User: The target is excisionase: MADITQEDEWVMEKGIVAKMYMTPRQIKSYREGRWIEGIHYKKHPPDPKASEGRATLLYNYTRINRLVGET
The starting design is a 93-residue minibinder: SKIDIDKLRELIQALKDIRAQADNISEDAYKRLEDAVYAVDIEADPLYDVAYDIIEFVEYLDMVIKGEEPPDDVREDSDEYIAKLERILAELQ

A model of the two together, with the target as the first chain:
């Protein structure tokens, strides 16, 4: 049954390394090939000129983990 | 907005310094790269995607410096980003 009750958990690359034991190389490879921007990862902030914060990519651990369970 | 050529050249040089120091990255080379990527207008097409890729690379380099990740990918990733940026620079001239 789908894991509908889980909330999205957005983490930086280091979080995916820690949670899924993936290397930065593997993360880059999946981001370029299998993961979908807007679903599995996103630019944050999407408009860096409008933000005072630092730019990064955020990864949706919940969605990425669910994708693994569906394959 | 217009891409600042001098800042783009600085970013390329910062990546080349990282590549040259791949086996033992100095704090100065790391900081130079971090500063250089934020100095370019990362919203400017065609920089938008490659700038975020380089920001991820800076995060990987931080892990390497802290001993949390091996440096095995430093040269290859540096070469990739240098090549992409040199192509962009060539198209601007």
């Amino acid at each position: 049954m789908a894991d509908i009750t889980q909330e999205d958990e957005w983490v930086m690359e280091k979080g995916i390394v820690a949670k899924m034991y993936m290397t930065p190389r593997q993360i880059k490879s999946y981001r370029e090939g299998r993961w979908i921007e807007g679903i599995h990862y996103k630019k944050h902030p999407p408009d860096p000129k409008a933000s005072e914060g630092r730019a990064t990519l955020l990864y949706n651990y919940t969605r990425i983990n669910r994708l693994v369970g569906e394959t | 907005s217009k891409i600042d050529i001098d800042k783009l050249r600085e970013l390329i040089q910062a990546l080349k310094d990282i590549r040259a120091q791949a086996d033992n990255i100095s704090e100065d080379a790391y900081k130079r790269l971090e500063d250089a990527v934020y100095a370019v207008d990362i919203e400017a097409d065609p920089l938008y995607d490659v700038a975020y890729d380089i920001i991820e690379f800076v995060e990987y380099l931080d892990m390497v410096i802290k001993g949390e990740e091996p440096p095995d990918d430093v040269r290859e990733d540096s070469d990739e980003y240098i090549a992409k940026l040199e192509r962009i620079l060539a198209e601007l001239q």
Where does it sit?

Reply: Binder helix 3 lies against the target's strands around Lys43, Thr56 and Leu57, while helix 4 faces the target helix bearing Arg25 and Lys28. Structures and outcomes here are all computed, with no assay behind them. Each round is compared with the reference, the best design so far.

User: What does Y52W do? In helix 3, Tyr52 packs against the target's Lys43, Ala55, Thr56 and Leu57 and hydrogen-bonds to its Pro45 backbone.

Reply: It is predicted to diminish binding, and no reliable complex emerges. The larger indole probably fits this niche poorly.

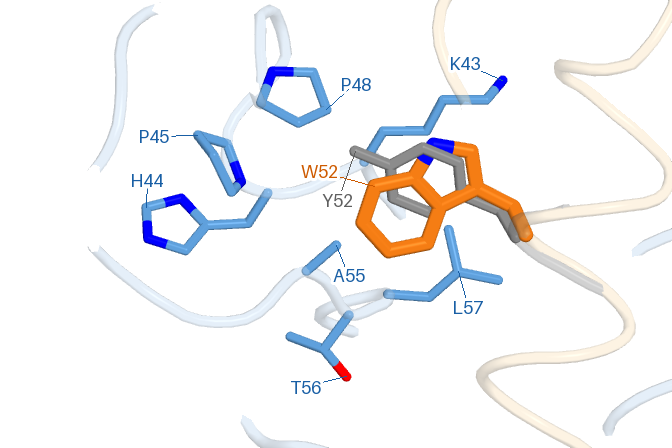
Y52W overlaid on the reference pose near target Lys43 and Leu57, with the old side chain gray, the new orange and target residues blue. Dashes in these pictures mark polar contacts in a single prediction; a bond that most other predictions lack is treated as absent in the text.

User: And D53E? Neighboring Asp53 forms a salt bridge with target Arg31, close to the target's like-charged Glu32.

Reply: Predicted binding diminishes, and the binder's placement becomes uncertain. The charge is unchanged, so the extra methylene may misplace the carboxylate.

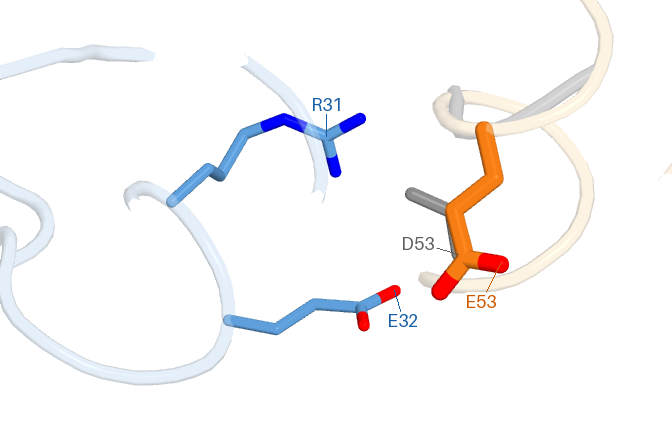
D53E overlaid on the reference pose beside target Arg31 and Glu32.

User: What about E59Y? Glu59, in helix 3, hydrogen-bonds to target Thr56 and sits near target Glu13.

Reply: This is predicted to diminish binding sharply, leaving no dependable pose. A rigid ring may be too bulky to preserve that hydrogen bond.

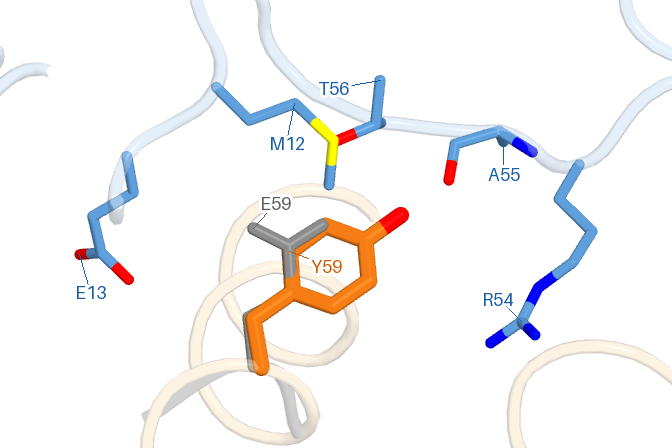
E59Y overlaid on the reference pose near target Glu13 and Thr56.

User: How does Y52V fare, replacing the ring that lies against the target's strands?

Reply: Binding is predicted to diminish, with no convincing arrangement found. Valine is hydrophobic but probably too short to cover the same surface.

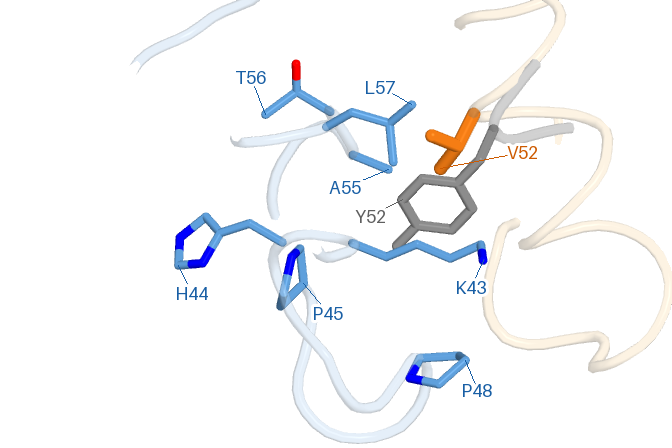
Y52V with target Lys43, Ala55, Thr56 and Leu57.

User: What happens with E68A? Glu68, in a binder loop, pairs with target Lys14.

Reply: Expected binding diminishes greatly, and the docking is unresolved. Alanine cannot form that salt bridge, which may help anchor this end.

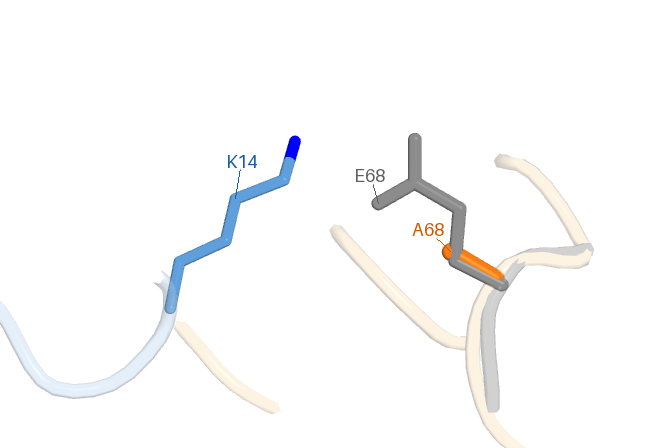
E68A overlaid on the reference pose beside target Lys14.

User: And E59Q, at the glutamate that bonds to target Thr56 near Glu13?

Reply: It is predicted to boost binding and becomes the reference. Gln59 keeps the hydrogen bond, although binder Glu56 loses its bond to the target's Leu57 backbone. The amide likely removes repulsion from Glu13 while, unlike tyrosine, retaining glutamate's shape.

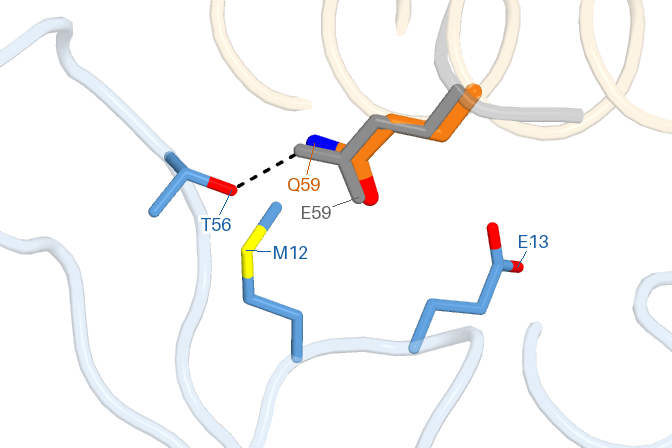
E59Q with target Met12, Glu13 and Thr56.

User: What does Y52T do? Tyr52 still rests on target Lys43, Ala55, Thr56 and Leu57.

Reply: The prediction is for greatly diminished binding, without a trustworthy pose. Threonine offers a hydroxyl but no broad face. Together with valine and tryptophan, this suggests tyrosine's size and shape matter.

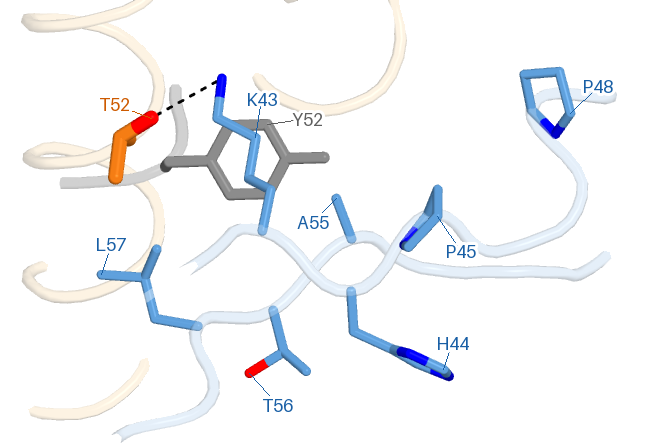
Y52T with target Lys43, Ala55, Thr56 and Leu57.

User: How about D53W, at the aspartate paired with target Arg31?

Reply: That is predicted to diminish binding. Trp53 only grazes Arg31, and a new salt bridge between binder Glu43 and target Lys49 apparently fails to compensate. The position seems to suit a short acid.

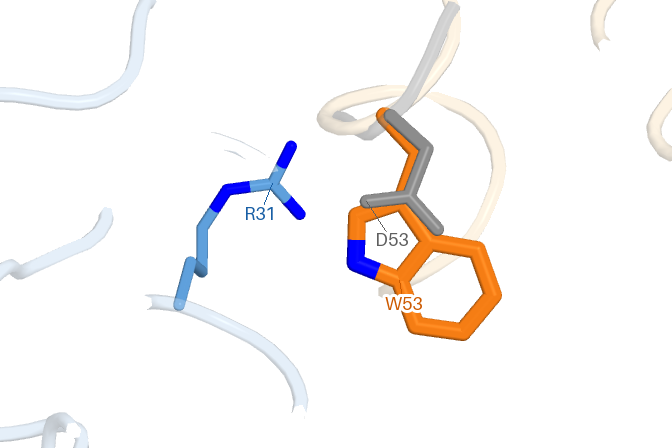
D53W beside target Arg31.

User: What of I42F, Y48Q and D53L together? Loop residue Ile42 touches target Pro48, Tyr48 in helix 3 leans on target Lys43, and Asp53 pairs with Arg31.

Reply: Modelled binding diminishes, and the binder adopts another pose. Phe42 meets target Pro24, Gln48 finds no consistent partner, and Leu53 makes a backbone hydrogen bond with target Arg54. Losing the Lys43 and Arg31 contacts may contribute, but no single substitution can be blamed.

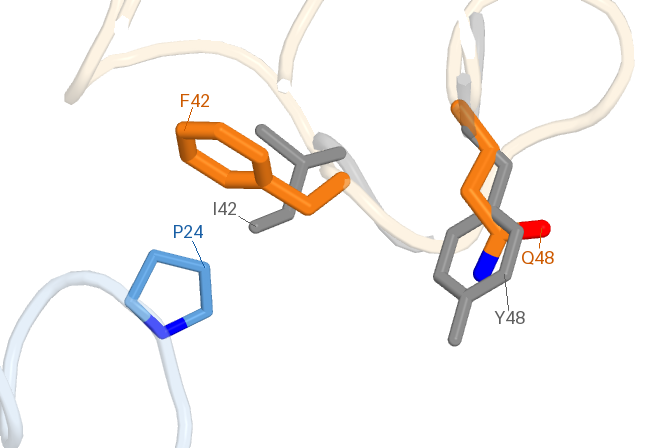
I42F and Y48Q near target Pro24, with the old binder overlaid on the new pose.

User: And Y48I alone, replacing the ring against target Lys43?

Reply: Binding is predicted to diminish steeply. The pose shifts and Ile48 makes no lasting target contact, suggesting that engaging Lys43 helps position the binder.

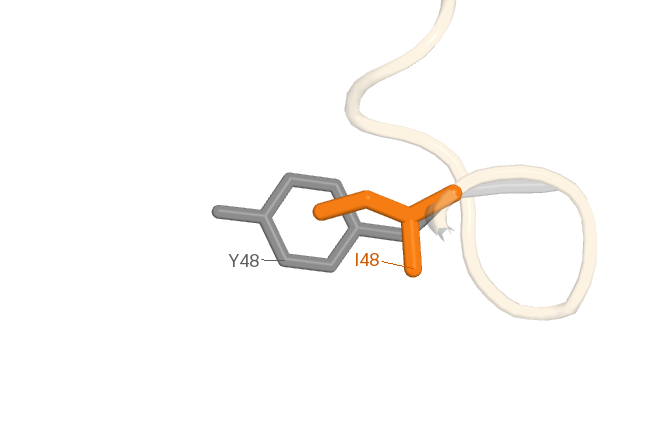
Y48I with the old binder overlaid on the new pose and no target residue near enough to draw.

User: What does D73A do? Asp73, in helix 4, packs against target Arg25 and forms a salt bridge with it.

Reply: Predicted binding is essentially unchanged, so the reference stays. Ala73 hardly reaches Arg25, but binder Glu76 and Asp77 also pair with that arginine in the reference, probably making one acid dispensable.

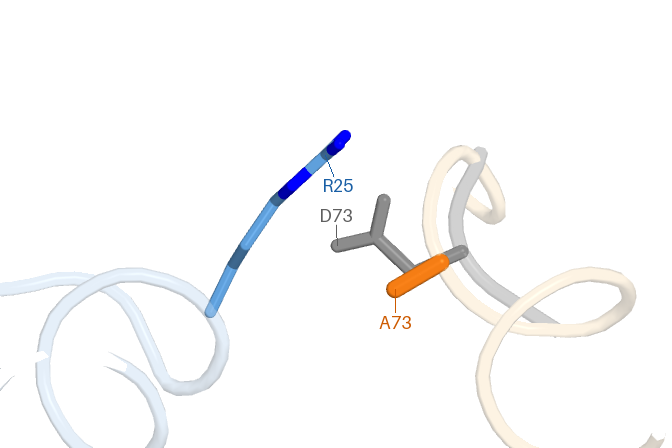
D73A beside target Arg25.

User: How about Y48S, E56T and E76M together? Tyr48 lies on target Lys43. Glu56, in helix 3, packs against target Leu57 and Tyr59, hydrogen-bonds to the latter and sits near Glu13. Glu76, in helix 4, pairs with Arg25.

Reply: The combination is predicted to boost binding and is carried forward. Ser48 hydrogen-bonds to Lys43, Thr56 keeps the Leu57 packing, and Met76 just brushes Arg25. Binder Ile42 also moves from target Pro48 to Ala55. Staying engaged with Lys43 and removing an acid near Glu13 may both help, though the contributions cannot be separated.

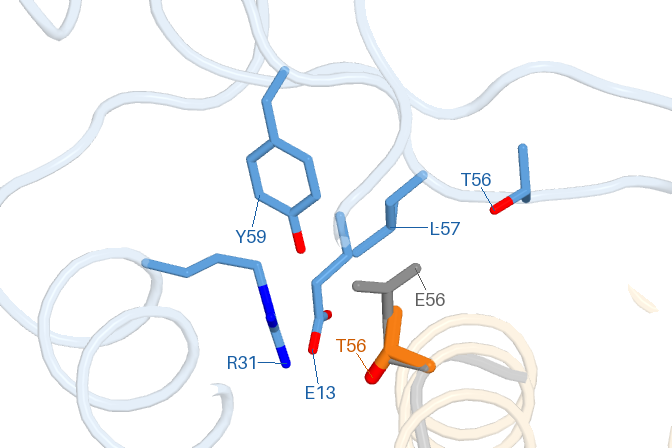
E56T with target Glu13, Leu57 and Tyr59.

User: And E69A? Glu69, in the loop before helix 4, rests against target Pro24.

Reply: A large drop is predicted: binding diminishes and the complex is poorly defined. That modest contact does not readily explain so large an effect.

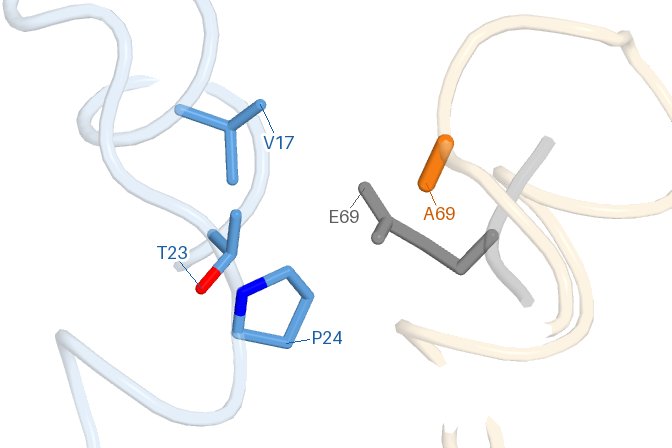
E69A with target Val17, Thr23 and Pro24.

User: What about M63D? Met63, late in helix 3, packs against target Lys14 and Pro24.

Reply: It is predicted to boost binding, making this the new reference. Asp63 forms a salt bridge with Lys14, and binder Tyr81 gains packing on target Lys28, while some packing on target Ala55 and Thr56 is lost. Charge pairing probably suits this lysine better than a nonpolar contact.

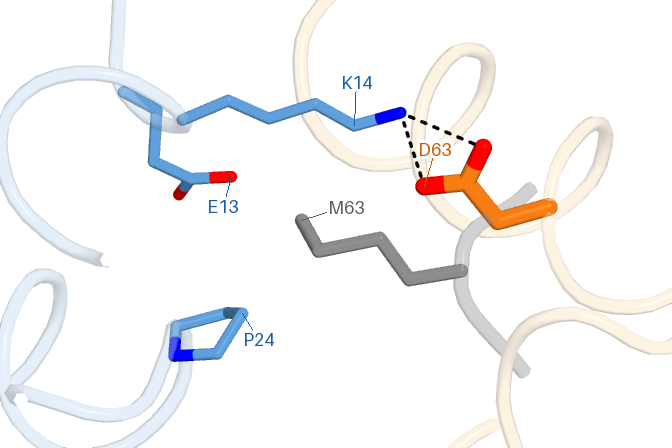
M63D with target Glu13, Lys14 and Pro24.

User: What does E80W do? Glu80, in helix 4, pairs with target Lys28 near target Glu32.

Reply: Binding is expected to diminish strongly, with no settled pose. Losing the salt bridge likely outweighs any relief of repulsion from Glu32.

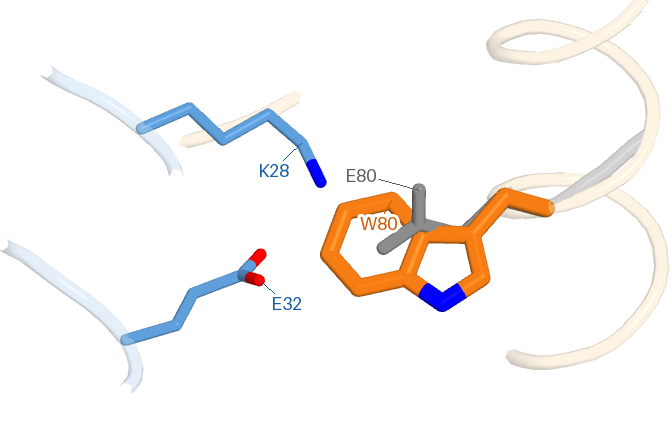
E80W overlaid on the reference pose beside target Lys28 and Glu32.

User: And E80P, at that same partner of Lys28?

Reply: This too is predicted to diminish binding greatly and leaves the placement in doubt. Proline likewise removes the charge and may also distort the helix.

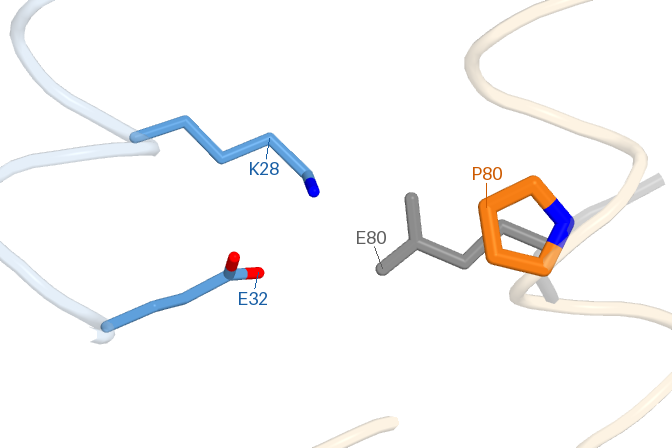
E80P overlaid on the reference pose beside target Lys28 and Glu32.

User: How do S48E, I55F and E68Y fare together? Ser48 bonds to target Lys43, Ile55 in helix 3 packs against target Ala55, and Glu68 now only skims Lys14.

Reply: They are predicted to diminish binding markedly, and no credible complex forms. All three side chains grow, so crowding is plausible, but the cause is not isolated.

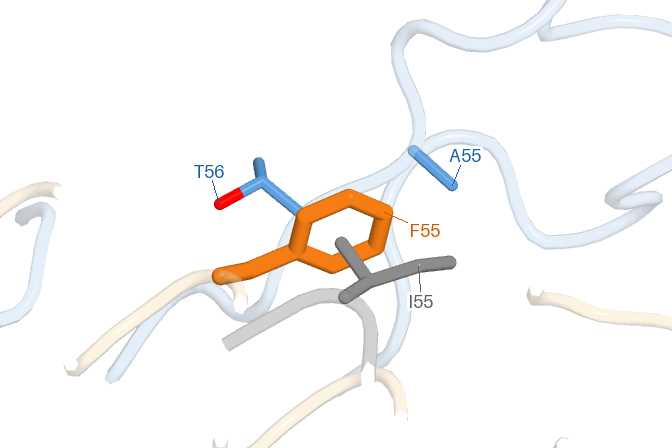
I55F beside target Ala55 and Thr56.

User: Which design is best overall, and what does this target want?

Reply: The best carries Y48S, E56T, E59Q, M63D and E76M, and is predicted to bind far better than the start, with a confidently modelled interface: SKIDIDKLRELIQALKDIRAQADNISEDAYKRLEDAVYAVDIEADPLSDVAYDIITFVQYLDDVIKGEEPPDDVRMDSDEYIAKLERILAELQ

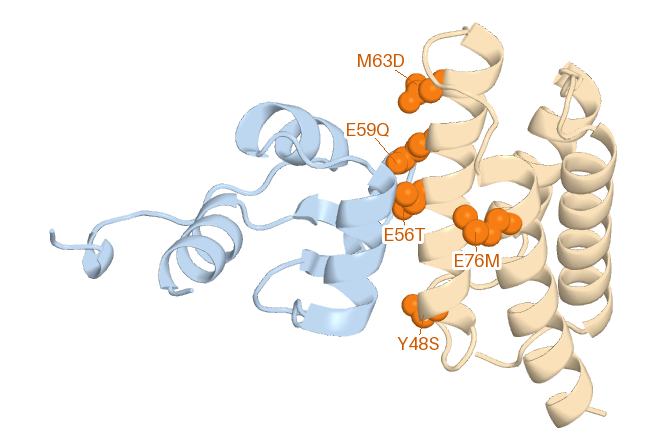
The final complex, with the target pale blue, the binder pale orange and the changed side chains as orange spheres.

The predictions favor tyrosine at binder position 52, spread across the target's strands, and a residue at 48 that engages Lys43, as serine does within its combination. Around them, they favor acids facing basic target residues: Asp53 for Arg31, Asp63 for Lys14 and Glu80 for Lys28. Arg25 appears able to spare one acidic partner. Near target Glu13, neutral polar side chains are preferred, most clearly Gln59.

They disfavor resizing Tyr52, lengthening Asp53, putting large rings at 53, 59 or 80, placing isoleucine at 48 or proline at 80, and trimming the loop's Glu68 or Glu69 to alanine.